Side-chain swaps in a minibinder for a bacterial acetyltransferase

A tryptophan on a loop marks the site studied here on bacterial ribosomal-protein-alanine N-acetyltransferase. The site also takes in several strands and a loop where a leucine sits beside acidic residues. All structures and binding effects described here come from computer models of the interface, and none is measured.

Target sequence: MSEESWGEPTPGAFGQGLTVRRARPEDLDAIMAVETRAHHHPWQRESFAREFTLEWSRIWVVCADDEIAGFLAFWRVLDELHILDVAVHPDFQRRGIARALLQMLLALGQAHEVVAVLLEVRVSNAPALGLYKSLGFKRMGRRKRYYEDGEDAWVMCAELG

Starting binder, 86 residues: SNPLDIVKAQMGKPPYTMLREFQGVLHEIVMLHVNSKDGKEKAFLARNLEKLAKMAEDYFNAHGEEDLLAEFNVEVEKGRKIVAKN

The binder meets the target mainly through helix 2, with help from helices 1 and 4. Each mutant makes its swaps in the running best, initially the starting binder.

The first mutant pairs histidine 27 to tyrosine with lysine 78 to tryptophan, and is predicted to bind far more loosely than the running best. On helix 2, His27 lies against target Trp56, Arg76 and Val77 and hydrogen-bonds to the Leu78 backbone. On helix 4, Lys78 forms salt bridges with target Asp79 and Glu80. The mutant cannot be placed reliably, and either bulky replacement could be responsible.

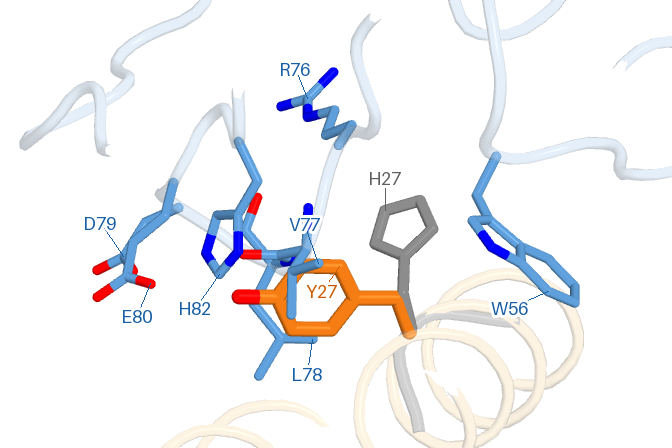
Histidine 27 to tyrosine, overlaid on the earlier pose, with the old side chain gray, the new one orange and target residues, including Trp56, Arg76 and Leu78, blue. Only one of the repeated predictions is pictured each time, with dashes for its possible hydrogen bonds; the description keeps to bonds found in a majority of the models.

Relative to the running best, glycine 24 to proline greatly weakens the predicted association. Gly24 only grazes target Trp56 and Trp75, and the mutant has no dependable docked position. Proline lacks the backbone hydrogen that a helix uses, so it may distort helix 2 or simply crowd the tryptophans.

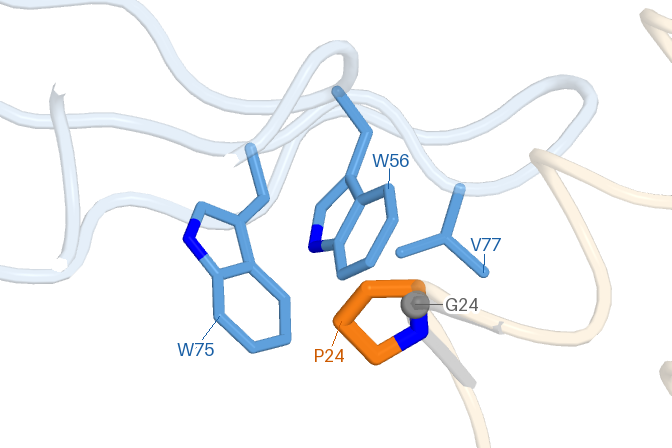
Glycine 24 to proline, overlaid on the earlier pose beside target Trp56, Trp75 and Val77.

Next is valine 30 to alanine: modelled binding worsens sharply. Val30, on helix 2, rests against target Leu78, whereas the alanine mutant finds no convincing fit. A lone methyl group probably covers too little of that greasy leucine.

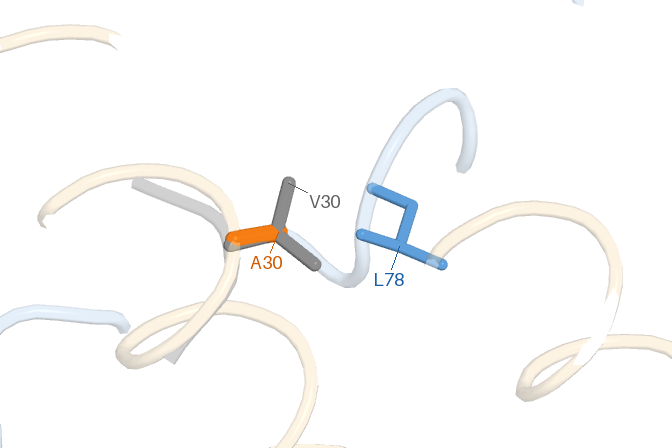
Valine 30 to alanine, with target Leu78.

The calculation places asparagine 35 to lysine above the running best. Asn35, on helix 2, hardly reaches target Glu3, while the longer lysine settles against it. Opposite charges plausibly help, although no salt bridge appears. Elsewhere, binder His27 now also leans on target Leu78, and binder Glu75 comes near the like charge of target Asp79. Lys35 is carried forward.

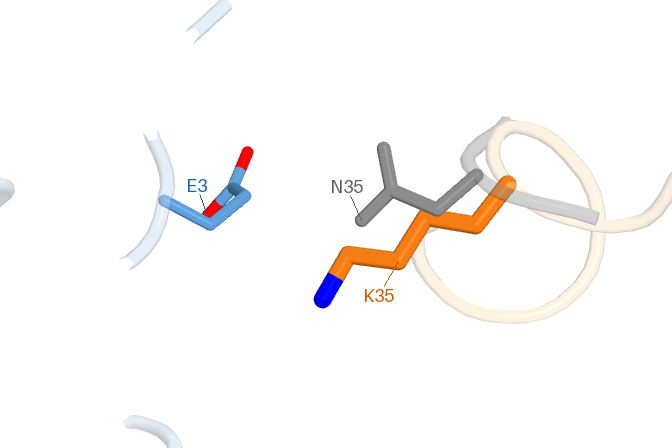
Asparagine 35 to lysine, with target Glu3.

Following glutamine 23 to isoleucine, the complex shows severely impaired computed binding. Gln23, on helix 2, lies against target Val77, and no trustworthy arrangement emerges for the mutant. A hydrophobic neighbour is apparently not reason enough to install a branched hydrophobic side chain.

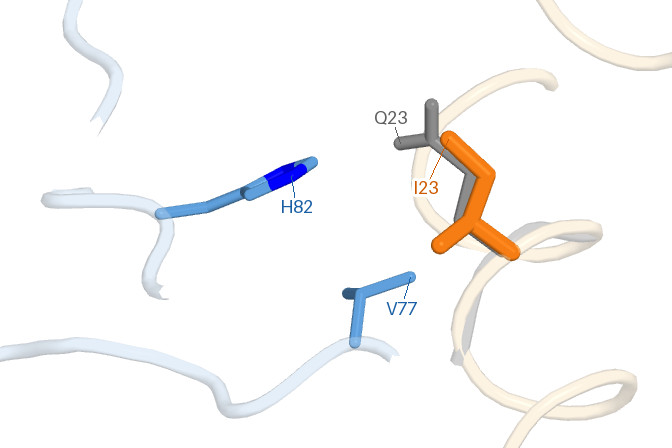
Glutamine 23 to isoleucine, overlaid on the earlier pose near target Val77 and His82.

The predicted outcome of arginine 20 to leucine with methionine 31 to valine, both on helix 2, is a large loss. Arg20 lies along target Trp75 and Leu84, pairs with Glu120 and hydrogen-bonds to Tyr146, while Met31 merely brushes target Glu3. The mutant's placement is uncertain. Leucine cannot supply arginine's polar bonds, which makes it the likelier cause, but neither swap is tested alone.

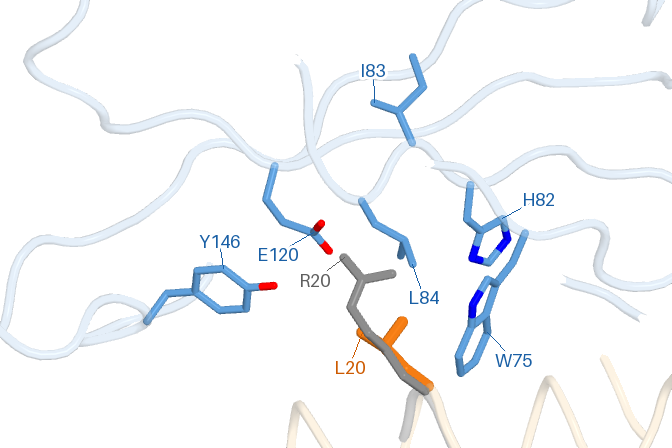
Arginine 20 to leucine, overlaid on the earlier pose among target Trp75, Leu84, Glu120 and Tyr146.

With glutamine 23 to serine, the resulting binder is expected to be much looser than the running best. Serine still touches target Val77, so the contacts alone do not explain the drop. Taken with isoleucine, it suggests that this position needs glutamine's combination of reach and polar tip.

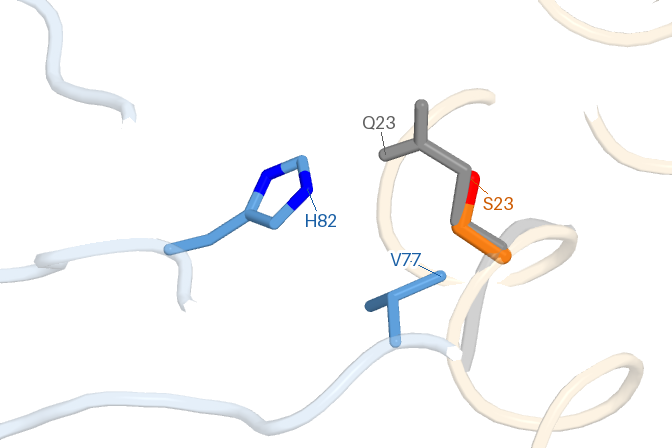
Glutamine 23 to serine, with target Val77 and His82.

Compared with the running best, lysine 78 to arginine strongly weakens the modelled association. Arginine keeps the salt bridges to target Asp79 and Glu80, but its packing shifts from Asp79 to Leu78 and Glu80. Binder Glu75 also ceases to sit near target Asp79. None of this clearly accounts for the loss, but keeping the charge is evidently not enough.

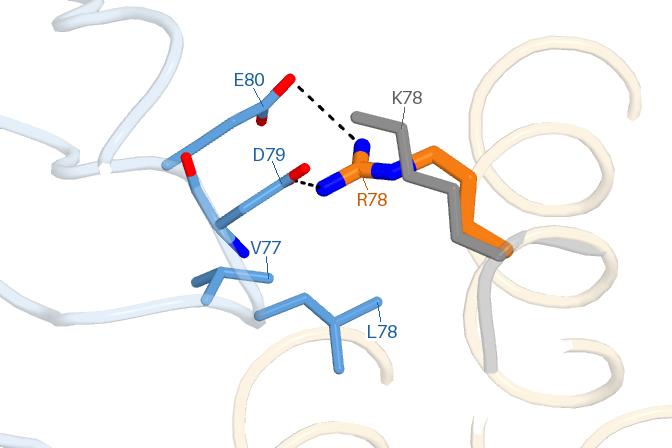
Lysine 78 to arginine, with target Leu78, Asp79 and Glu80.

For tyrosine 16 to arginine, predicted binding worsens greatly. Tyr16, on helix 2, nestles against target Arg143 and Tyr146 and hydrogen-bonds to the Lys144 backbone. The mutant has no well-defined binding position, perhaps because it trades an aromatic ring for a positive charge beside basic target residues.

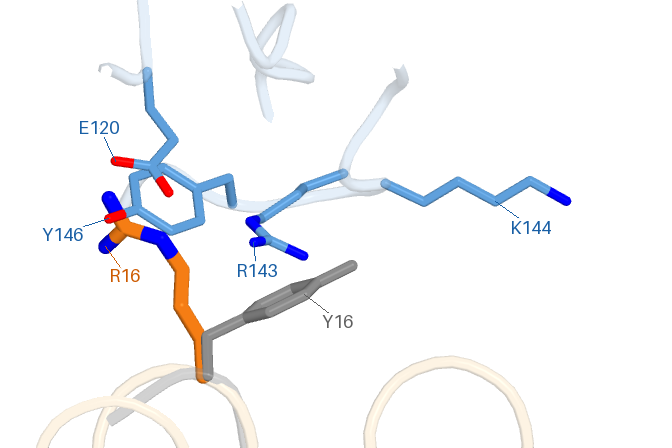
Tyrosine 16 to arginine, overlaid on the earlier pose near target Arg143, Lys144 and Tyr146.

Modelling places glutamate 21 to aspartate with glutamate 75 to glycine far below the running best. On helix 2, Asp21 retains the salt bridge to target Arg50. On helix 4, Gly75 sheds the charge near target Asp79 and Glu80 and just skims Leu78. However, binder Arg20 loses its packing against target Leu84, as does binder His27 against target Leu78. The shorter acid may shift the binder, or glycine may loosen its helix; the effects cannot be separated.

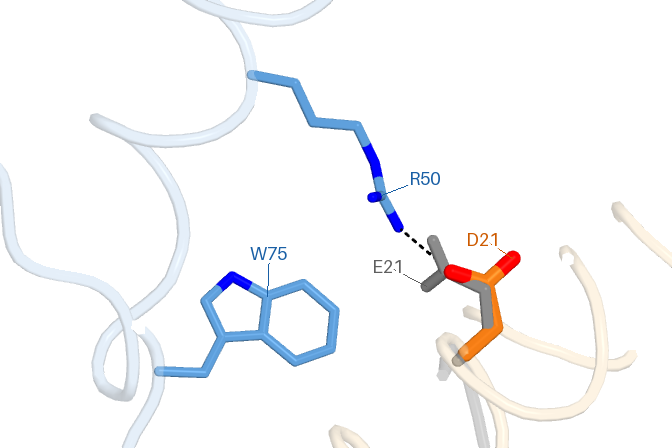
Glutamate 21 to aspartate, with target Arg50 and Trp75.

After glycine 79 to leucine, the complex shows much poorer predicted binding. Gly79, on helix 4, makes only glancing contact with target Leu78, and the mutant cannot be docked with confidence. There may be no room for a large side chain.

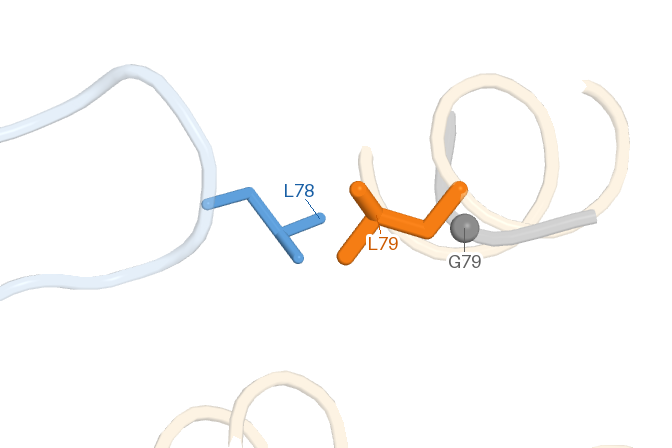
Glycine 79 to leucine, overlaid on the earlier pose beside target Leu78.

The computed outcome of glutamate 75 to glutamine is an improvement. Binder Glu75 holds a negative charge close to target Asp79 and Glu80, whereas the neutral amide hydrogen-bonds to Glu80. The swap probably turns repulsion into attraction with little change in size. Gln75 joins Lys35 in the running best.

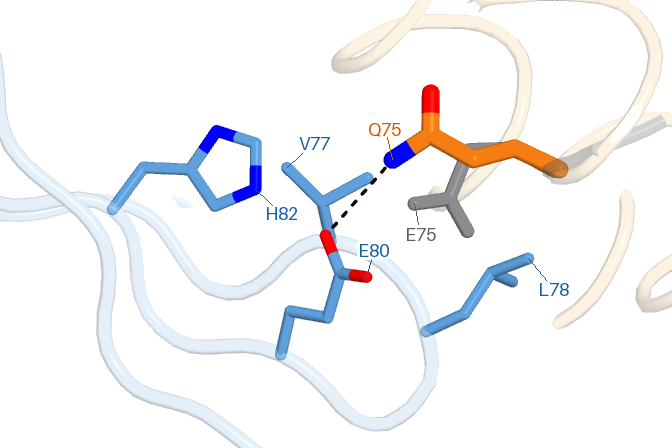
Glutamate 75 to glutamine, with target Leu78, Glu80 and His82.

Leucine 19 to valine gives a binder predicted to be looser than the running best. Leu19, on helix 2, lightly touches target Arg143, and valine makes no lasting contact. Its shorter reach or its lower tendency to form helices could explain the loss.

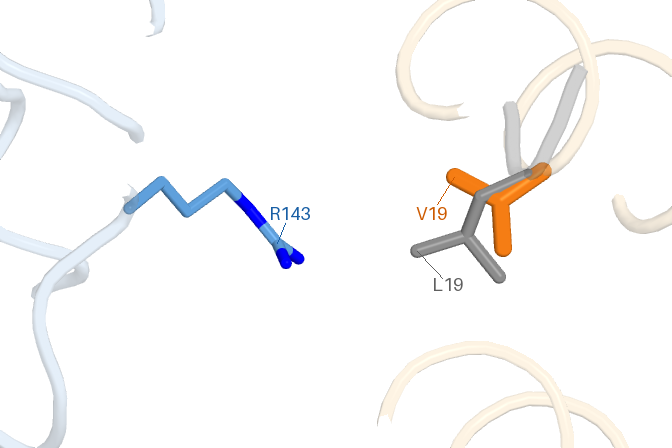
Leucine 19 to valine, with target Arg143.

Relative to the running best, glutamate 28 to histidine with glutamine 75 to leucine strengthens the predicted association. On helix 2, His28 keeps glutamate's contact with target Trp56 and adds Glu55. Leu75 gives up the hydrogen bond to target Glu80 and sits against Leu78 instead. Removing an acid near target Glu55 may help, as may the hydrophobic pairing, but neither swap can be credited alone. Both are carried forward.

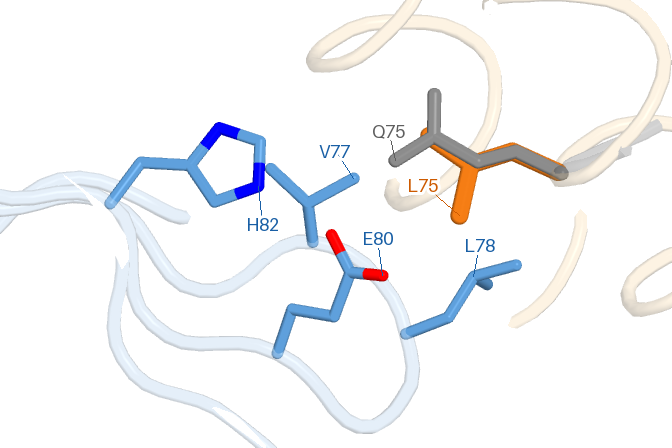
Glutamine 75 to leucine, with target Val77, Leu78 and Glu80.

When methionine 31 to isoleucine accompanies glycine 79 to leucine, modelled binding worsens steeply. Met31 has only faint contact with target Glu3 and Arg76, as Gly79 does with target Leu78, and the mutant's position is unresolved. Leu79 causes a large predicted loss by itself in an earlier mutant, so this result says little about Ile31.

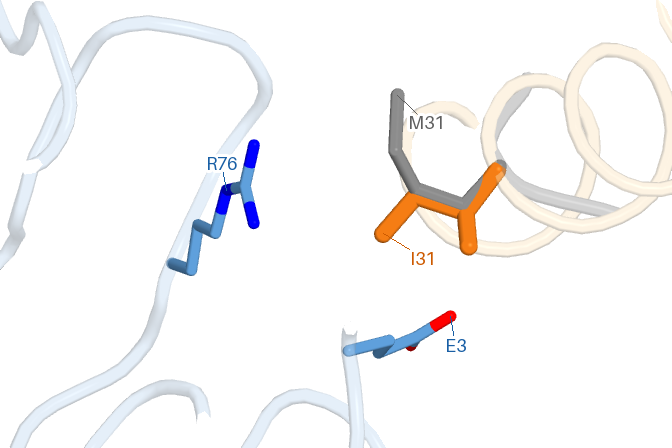
Methionine 31 to isoleucine, overlaid on the earlier pose near target Glu3 and Arg76.

The prediction puts glycine 24 to tryptophan far below the running best. Where glycine scarcely meets the target, the new ring presses on its Leu54, Trp56 and Trp75, and binder Met31 gains contact with Trp56. Yet on binder helix 1, Ile6 loses target Trp56 and Gln10 loses target Arg50. The ring seems to act as a wedge, making local contacts at the expense of the wider fit.

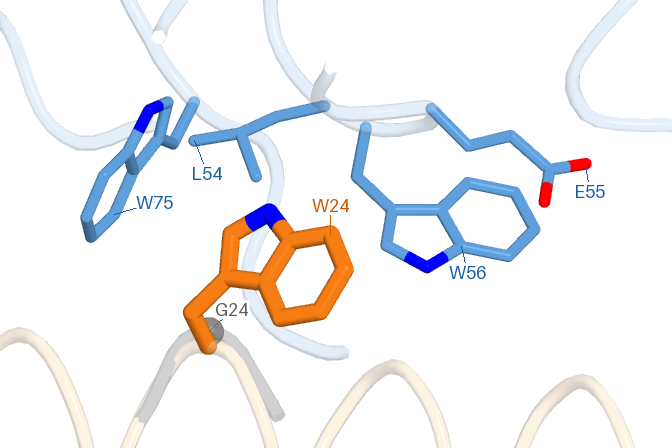
Glycine 24 to tryptophan, with target Leu54, Trp56 and Trp75.

Following lysine 78 to glutamate, the complex shows impaired predicted binding. The salt bridges to target Asp79 and Glu80 vanish, leaving a marginal touch on Leu78. That fits an acid avoiding an acidic loop, although charge cannot explain why arginine fares worse here than glutamate.

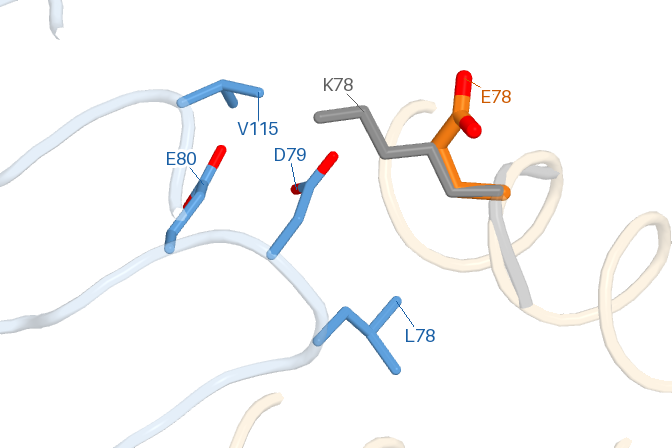
Lysine 78 to glutamate, with target Leu78, Asp79, Glu80 and Val115.

The best design overall carries glutamate 28 to histidine, asparagine 35 to lysine and glutamate 75 to leucine. It is predicted to bind far better than the start, and its interface is modelled with confidence.

Final sequence: SNPLDIVKAQMGKPPYTMLREFQGVLHHIVMLHVKSKDGKEKAFLARNLEKLAKMAEDYFNAHGEEDLLAEFNVLVEKGRKIVAKN

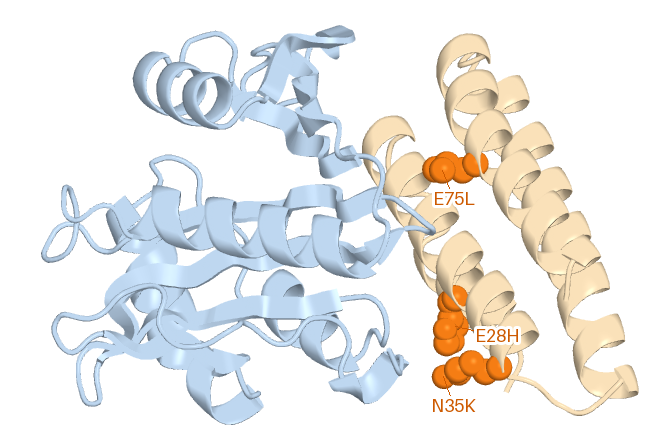
The whole final complex, with the target pale blue, the binder pale orange and side chains that differ from the start as orange spheres.

The predictions favor a binder whose helix 2 carries the interface. It offers aromatic Tyr16 to target Arg143 and Tyr146, long and basic Arg20 to target Trp75 and Glu120, and acidic Glu21 to target Arg50. Further along, polar Gln23 meets target Val77, His27 fits between target Trp56 and the Leu78 backbone, and hydrophobic Val30 covers that leucine. Near the target's acids, the models prefer lysine at binder positions 35 and 78 and glutamine over glutamate at 75, with Leu75 and His28 together better still.

The predictions argue against replacing binder Gly24 or Gly79 with rigid or bulky residues, shortening positions 19, 23 or 30, and putting like charges face to face. Even a mild-looking swap such as lysine to arginine can be costly, and a new contact is best judged alongside the contacts it displaces.